# Side-chain requirements for a nanobody against a DUF465 protein

The site on the DUF465 domain-containing protein from a Nitrospirota bacterium posed a problem of mixed chemistry. Its helices and adjoining loops placed nonpolar side chains among charged ones, so a binder had to cover the former without leaving the latter short of water or polar partners.

Target sequence: MREQEIMDVLRAENEEFRKLEQEHRALDMKLQQYEGKPYLTAEDEIQIKSIKKQKLARKDRMAELIRQYKRMALANN

Starting nanobody (VHH): EVQLVESGGGLVQAGGSLRLSCAASGFTVSTNSMGWYRQAPGKQRVVVASILKGGIIFYPDSVKGRFTISRDNAKNTVYLQMNSLKPEDTAVYYCAKIEWSGQSYTYHWGQGTQVTVSS

The predicted pose of the binder on its target:
């Protein structure tokens, strides 16, 4: 089963996955606000690192949901 | 109280067909994820079909094209149609209610029904 197919299932079936994907997308939009700046302050760099860490946490949780779905679908109980 | 009662197992010759039934009580089949699993002697219990509450169906490659999961919401029953049966399909077949706990999938199991495929 391809990962994209699993993600489509989780979007349809799992509320937490939908919330995580929405939050990850919102964090991406926040990062885009820095792409247009001619230079970044030290505060900007701290904020960028914080946003990237938050994005990674959401991505890691989504990967865990995908792994749990694979275990259920392939069942090693 | 959640209960699942499997029926329809038996002895069948290779190439034959069986239909398993899973009568559910204590919950509504149409709004829950359901699965069929099997366990051969000395082996782990493995999925052979699942239908999630949104209607998405999965089969492993070993049974794809031969097995069909379905549900009859009026009878609160899940079915497994098994065609072109092989000796390696011999196992105890279990119906399961599949739940997401927030951390992992958990299951309510039926008692199982034996399917034996002779060559």
């Amino acid at each position: 089963m391809r990962e994209q197919e699993i993600m489509d299932v989780l979007r349809a079936e799992n509320e937490e996955f939908r919330k995580l994907e929405q939050e990850h997308r919102a964090l991406d939009m926040k990062l885009q606000q820095y792409e247009g700046k001619p230079y970044l302050t030290a505060e900007d760099e701290i904020q960028i690192k914080s946003i990237k860490k938050q994005k990674l946490a959401r991505k890691d949780r989504m990967a865990e949901l995908i792994r749990q779905y694979k275990r259920m679908a392939l069942a090693n109980n | 109280e959640v209960q699942l009662v499997e029926s329809g197992g038996g002895l069948v010759q290779a190439g034959g067909s069986l239909r398993l039934s899973c009568a559910a009580s204590g919950f509504t089949v149409s709004t829950n994820s359901m699965g069929w699993y099997r366990q051969a002697p000395g082996k782990q219990r493995v999925v052979v079909a699942s239908i999630l509450k949104g209607g998405i169906i999965f089969y492993p490659d070993s049974v794809k094209g031969r097995f069909t999961i379905s549900r009859d919401n009026a009878k609160n029953t899940v079915y497994l149609q098994m065609n072109s049966l092989k000796p390696e399909d011999t196992a105890v077949y279990y119906c399961a209610k599949i739940e997401w706990s927030g951390q992992s999938y958990t299951y309510h199991w039926g008692q199982g029904t034996q399917v034996t495929v002779s060559s």

All structures and binding effects were computed, and none was tested by experiment. Residues were numbered sequentially along each chain, not by an antibody convention. Each variant was built from and compared with the best design so far, called the template. All mutations were in the binder.

## 1. S104E

S104E in CDR3 gave a predicted gain and was carried forward. Serine and glutamate both only grazed target Q68, so the contacts did not explain the improvement.

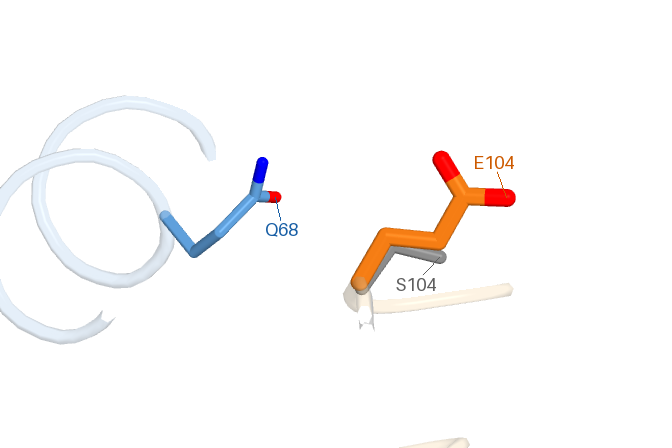
S104E beside target Q68, with the old side chain in gray, the new one in orange and target residues in blue. The close-ups each come from a single predicted structure, whose polar contacts are dashed; the discussion ignores those that don't recur across predictions.

## 2. L52F

L52F in CDR2 produced a predicted loss, leaving the template unchanged. Leucine had rested against target E13, whereas phenylalanine also reached V9, Y69 and M72. Binder K64 gained a salt bridge to target E5, but binder I56 lost its packing against V9. The larger ring may have made its contacts at a neighbor's expense.

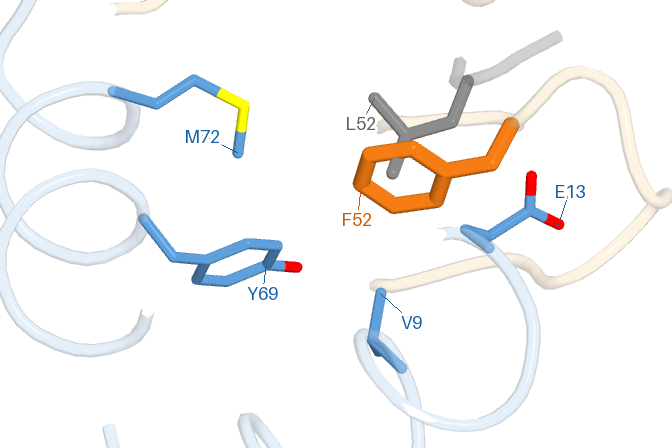
L52F with target V9, E13, Y69 and M72.

## 3. G55R

G55R in CDR2 caused a large predicted loss. Glycine had lightly touched target E13, and the arginine variant could not be placed reliably on the target. Glycine permits backbone angles that strain other residues, and this loop may have needed that freedom.

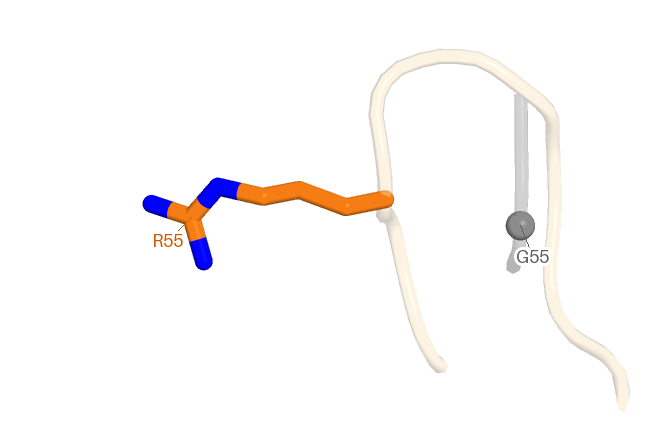
G55R, with no target residue near enough to be drawn.

## 4. F58D

With F58D in CDR2, the predicted loss was large. Phenylalanine had packed against target M1, A73 and L74, and no dependable complex emerged with aspartate. A short, charged side chain was probably a poor substitute against these nonpolar partners.

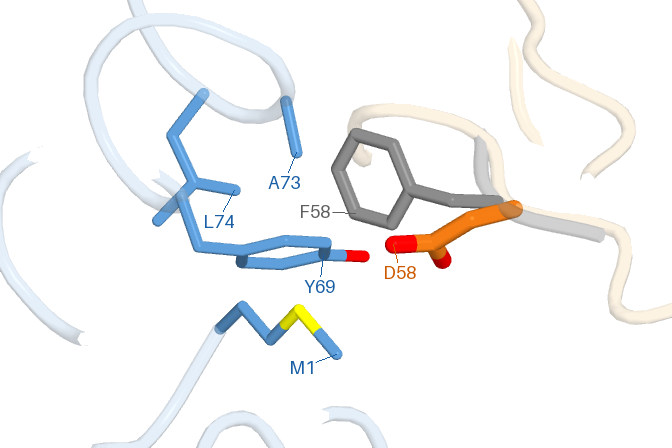
F58D overlaid on the template pose, with target M1, Y69, A73 and L74.

## 5. I98K

I98K in CDR3 led to a large predicted loss. Isoleucine had lain against target M72, while the variant's binding mode was uncertain. Burying a lysine charge beside methionine would plausibly have been costly.

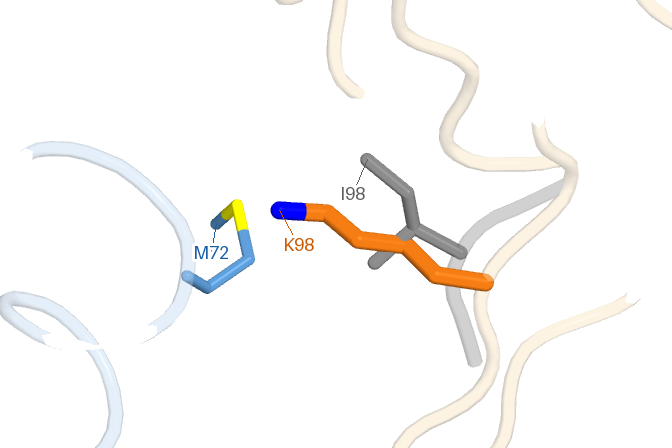
I98K overlaid on the template pose, beside target M72.

## 6. L52I

L52I brought a large predicted loss. Leucine's contact with target E13 gave way to a complex that could not be modeled with confidence. The two residues share size and hydrophobicity, so branching nearer the backbone may have spoiled the fit.

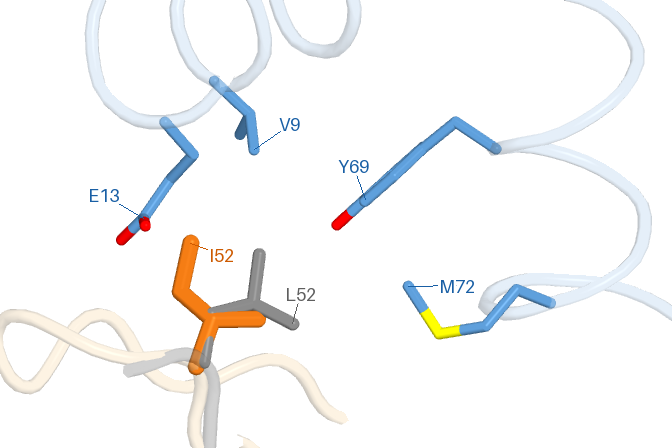
L52I superimposed on the template pose, with target V9, E13, Y69 and M72.

## 7. L52H and W100S

Together, L52H and W100S gave a large predicted loss. Binder L52 had packed against target E13, and W100 in CDR3 against target L65 and Q68. The variant had no reliable bound arrangement. Both mutations reduced hydrophobicity, but their effects could not be separated.

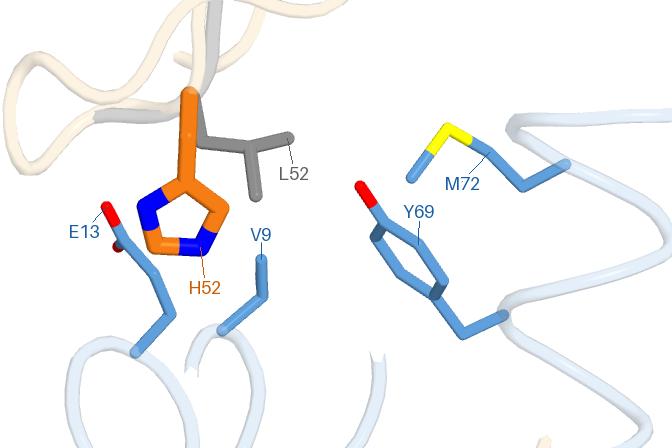
L52H overlaid on the template pose, with target V9, E13, Y69 and M72.

## 8. Y105W

Y105W in CDR3 resulted in a large predicted loss. Tyrosine had nestled against target Q68, Y69 and M72, and tryptophan left the binder without a credible placement. Aromatic character alone was apparently insufficient here.

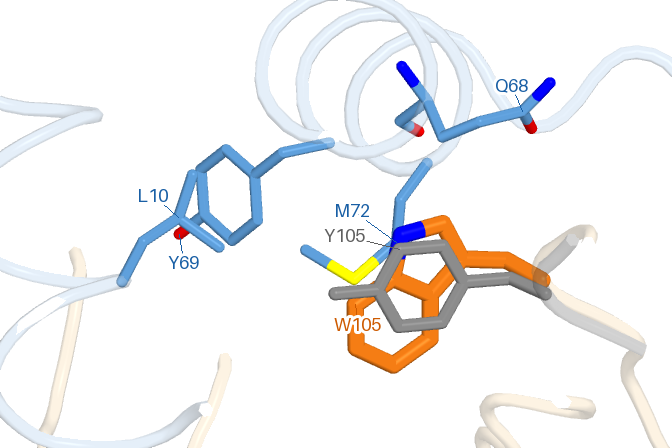
Y105W among target L10, Q68, Y69 and M72.

## 9. F58R

For F58R, a large loss was predicted. The ring that had covered target M1, A73 and L74 was removed, and no trustworthy contacts could be assigned to arginine. In this template, either charge seemed a poor replacement for nonpolar packing.

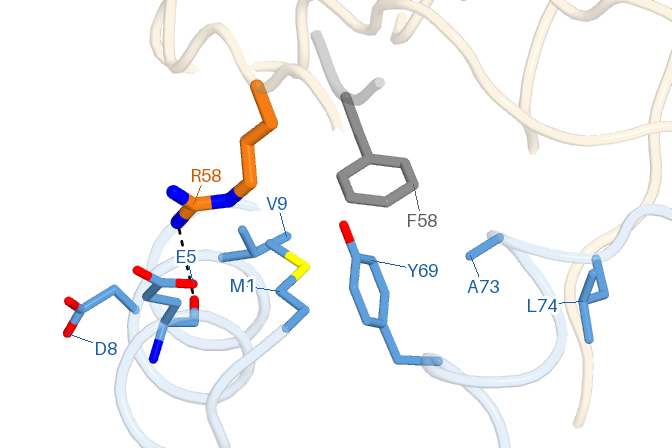
F58R with nearby target residues, including M1, E5, D8, A73 and L74.

## 10. G55D

G55D incurred a large predicted loss. Glycine had sat at the edge of target E13, and the variant lacked a well-defined complex. Charge repulsion was possible, but the similar result with arginine pointed more toward a need for glycine's small size or flexibility.

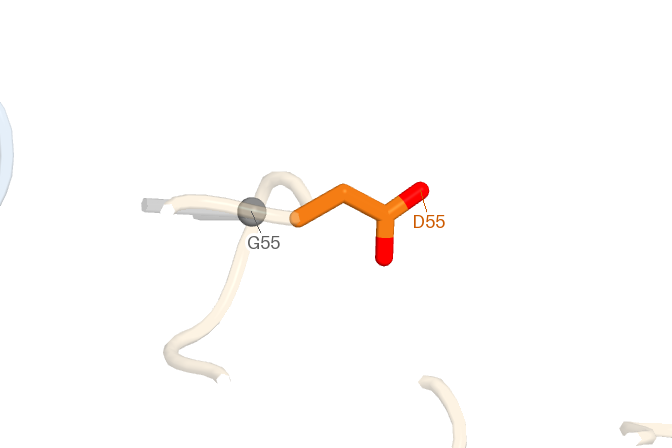
G55D overlaid on the template pose, with no target residue close enough to show.

## 11. Y105L

Y105L gave a large predicted loss. Tyrosine's contacts with target Q68, Y69 and M72 had no reliable counterpart in the variant. Leucine retained hydrophobicity but lacked the flat ring and hydroxyl, either of which may have mattered.

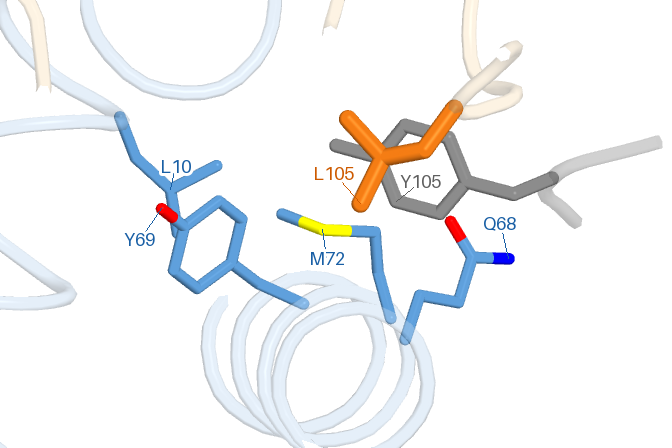
Y105L with target L10, Q68, Y69 and M72.

## 12. Y107F

Y107F in CDR3 yielded a predicted gain and joined S104E in the template. Tyrosine had packed against target M72, and phenylalanine kept that contact while also reaching A75. Removing the hydroxyl probably let the ring settle more comfortably on this nonpolar patch.

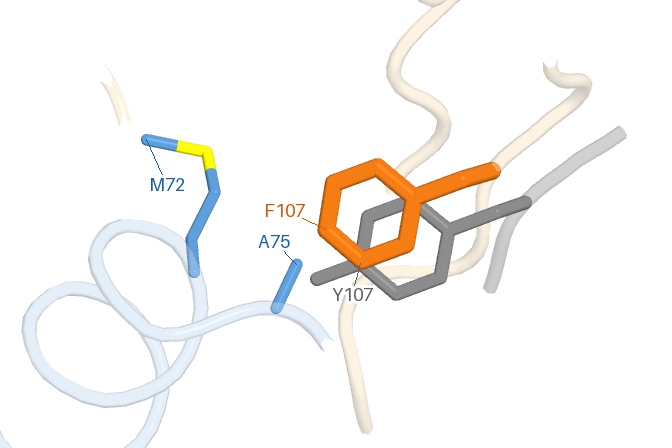
Y107F beside target M72 and A75.

## 13. Q103Y

Q103Y in CDR3 registered a predicted loss. Glutamine had skimmed target Q68, and tyrosine made only glancing contact with E64 and Q68. These marginal interactions offered no clear explanation.

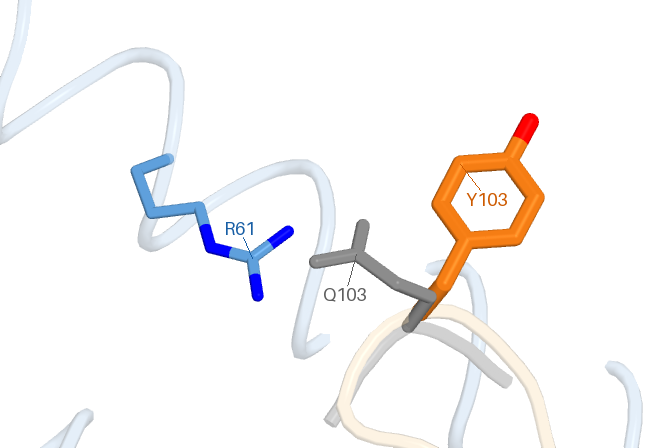
Q103Y shown with target R61.

## 14. I98L

The outcome of I98L was a large predicted loss. Isoleucine had contacted target M72, but its isomer produced no convincing complex. Taken with I98K, this suggested that the position depended on isoleucine's shape and that hydrophobicity was not enough.

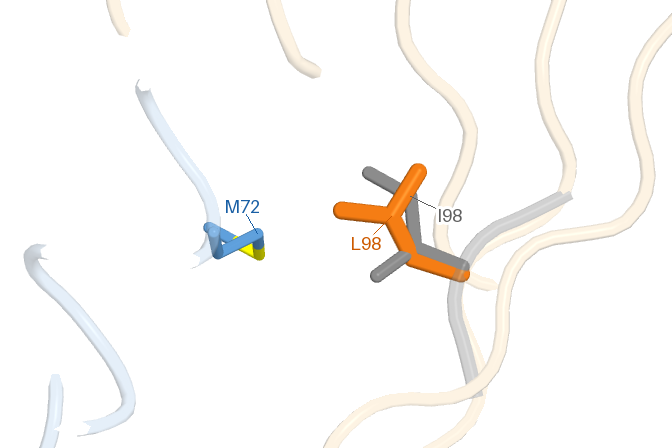
I98L superimposed on the template pose, beside target M72.

## 15. W100L and E104S

Combining W100L with E104S caused a large predicted loss. Binder W100 had covered target L65 and Q68, and E104 had brushed Q68, but the variant's placement was unresolved. Serine 104 had been tolerated in the starting design, which cast suspicion on W100L, although no variant isolated that mutation.

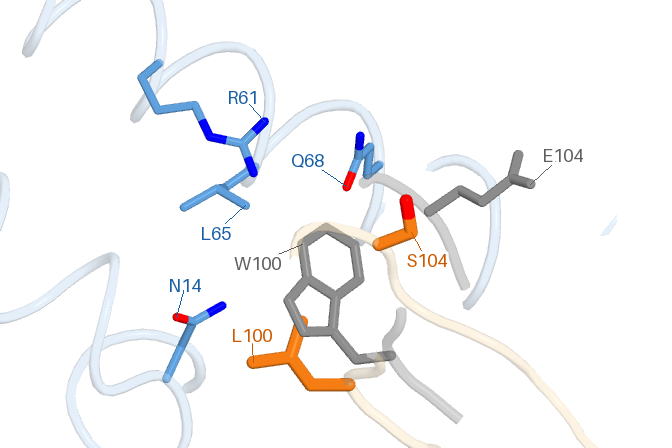
W100L and E104S with target N14, R61, L65 and Q68.

## 16. Q103G

Q103G led to a large predicted loss. Glutamine's faint contact with target Q68 could hardly account for the absence of a reliable complex. Glycine may have made CDR3 too flexible to hold its binding shape.

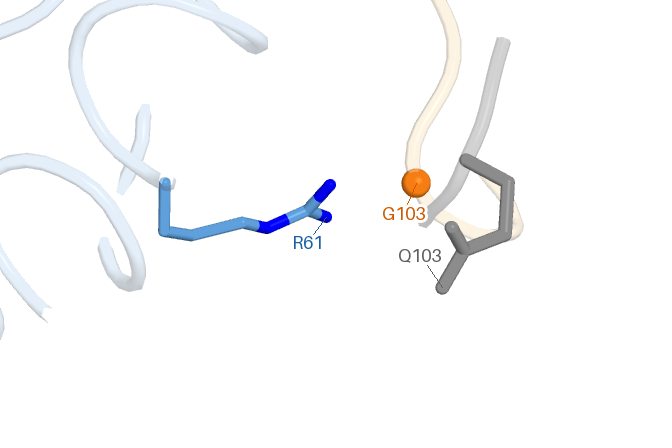
Q103G shown with target R61.

## 17. L52F and F58D

Paired, L52F and F58D delivered a predicted gain, and both entered the template. Binder F52 extended leucine's contact with target E13 to V9, Y69 and M72. Binder F58 had packed only against target M1 in the preceding template, whereas D58 formed a salt bridge with target R2, packed against V9 and hydrogen-bonded to Y69.

Elsewhere, binder K64 gained a salt bridge to target E5, although binder D61 brought a like charge near that same glutamate. Binder G55 lost a backbone hydrogen bond to target E13.

Each mutation alone had given a predicted loss, which suggested that they cooperated. F52 may have supplied enough nonpolar packing for position 58 to take a polar role, while the smaller D58 may have made room for the new ring. The single mutations predated Y107F, however, so the background could also have contributed.

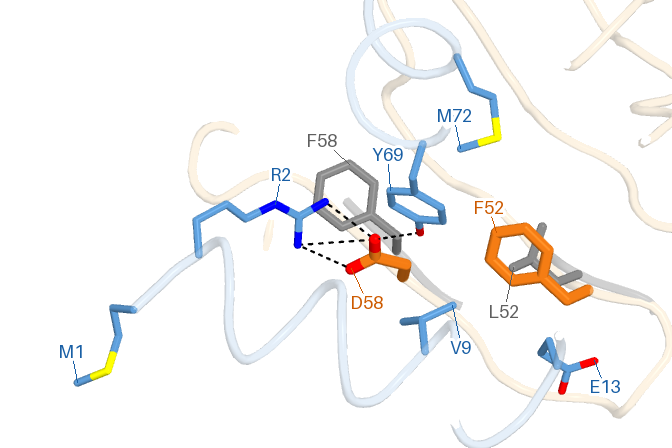
L52F and F58D with target M1, R2, V9, E13, Y69 and M72.

## 18. Y105F

Y105F produced a large predicted loss and was not retained. Phenylalanine kept tyrosine's packing against target Q68, Y69 and M72. Binder W100 even added packing against target L10 and N14 and a hydrogen bond to Q68. The contacts thus left the loss unexplained, although the comparison implicated the missing hydroxyl.

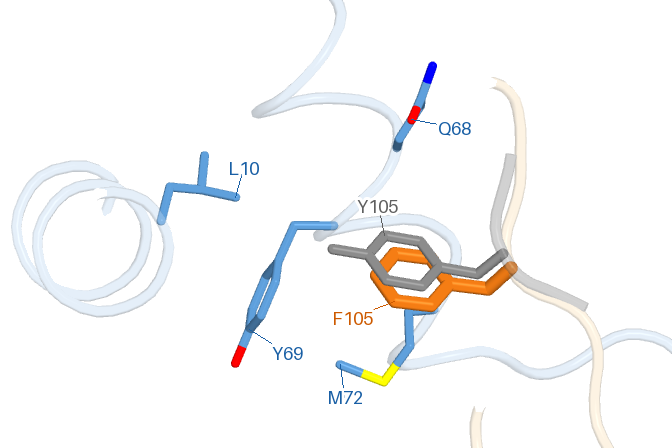
Y105F among target L10, Q68, Y69 and M72.

## The resulting design and the target's preferences

Variant 17 ranked best, with S104E, Y107F, L52F and F58D amounting to a large predicted gain over the start. Its interface was modeled with confidence.

Final sequence: EVQLVESGGGLVQAGGSLRLSCAASGFTVSTNSMGWYRQAPGKQRVVVASIFKGGIIDYPDSVKGRFTISRDNAKNTVYLQMNSLKPEDTAVYYCAKIEWSGQEYTFHWGQGTQVTVSS

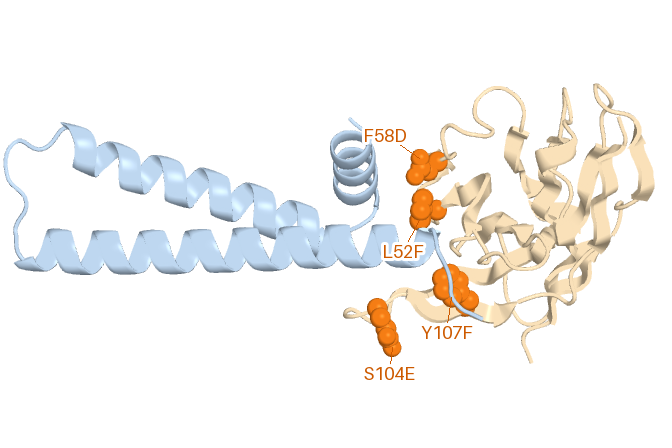
The final complex, with the target in pale blue, the binder in pale orange and side chains that differ from the start as orange spheres.

The predictions favored close packing around target M72, supplied by binder F52, I98, Y105 and F107. They preferred isoleucine at 98, tyrosine with its hydroxyl at 105 and phenylalanine at 107. Binder W100 covered target L65 and Q68, though it was only ever replaced alongside another mutation. Framework residues Y37, R45, V46, V47 and W109 held the target's M72 to A75 stretch through packing and hydrogen bonds to its backbone.

Around this center, the favored design offered complementary polar groups: binder D58 for target R2 and Y69, K64 for target E5, the G54 and I56 backbones for target E13, and the G102 backbone for target R61. Aspartate at 58 was favored only together with phenylalanine at 52. Glutamate was preferred to serine at 104 despite little contact.

The predictions argued against replacing binder G55 or Q103, placing a positive charge at 58 or 98, and treating similar side chains as interchangeable at 52, 98 or 105. Additional contacts alone did not ensure a predicted gain.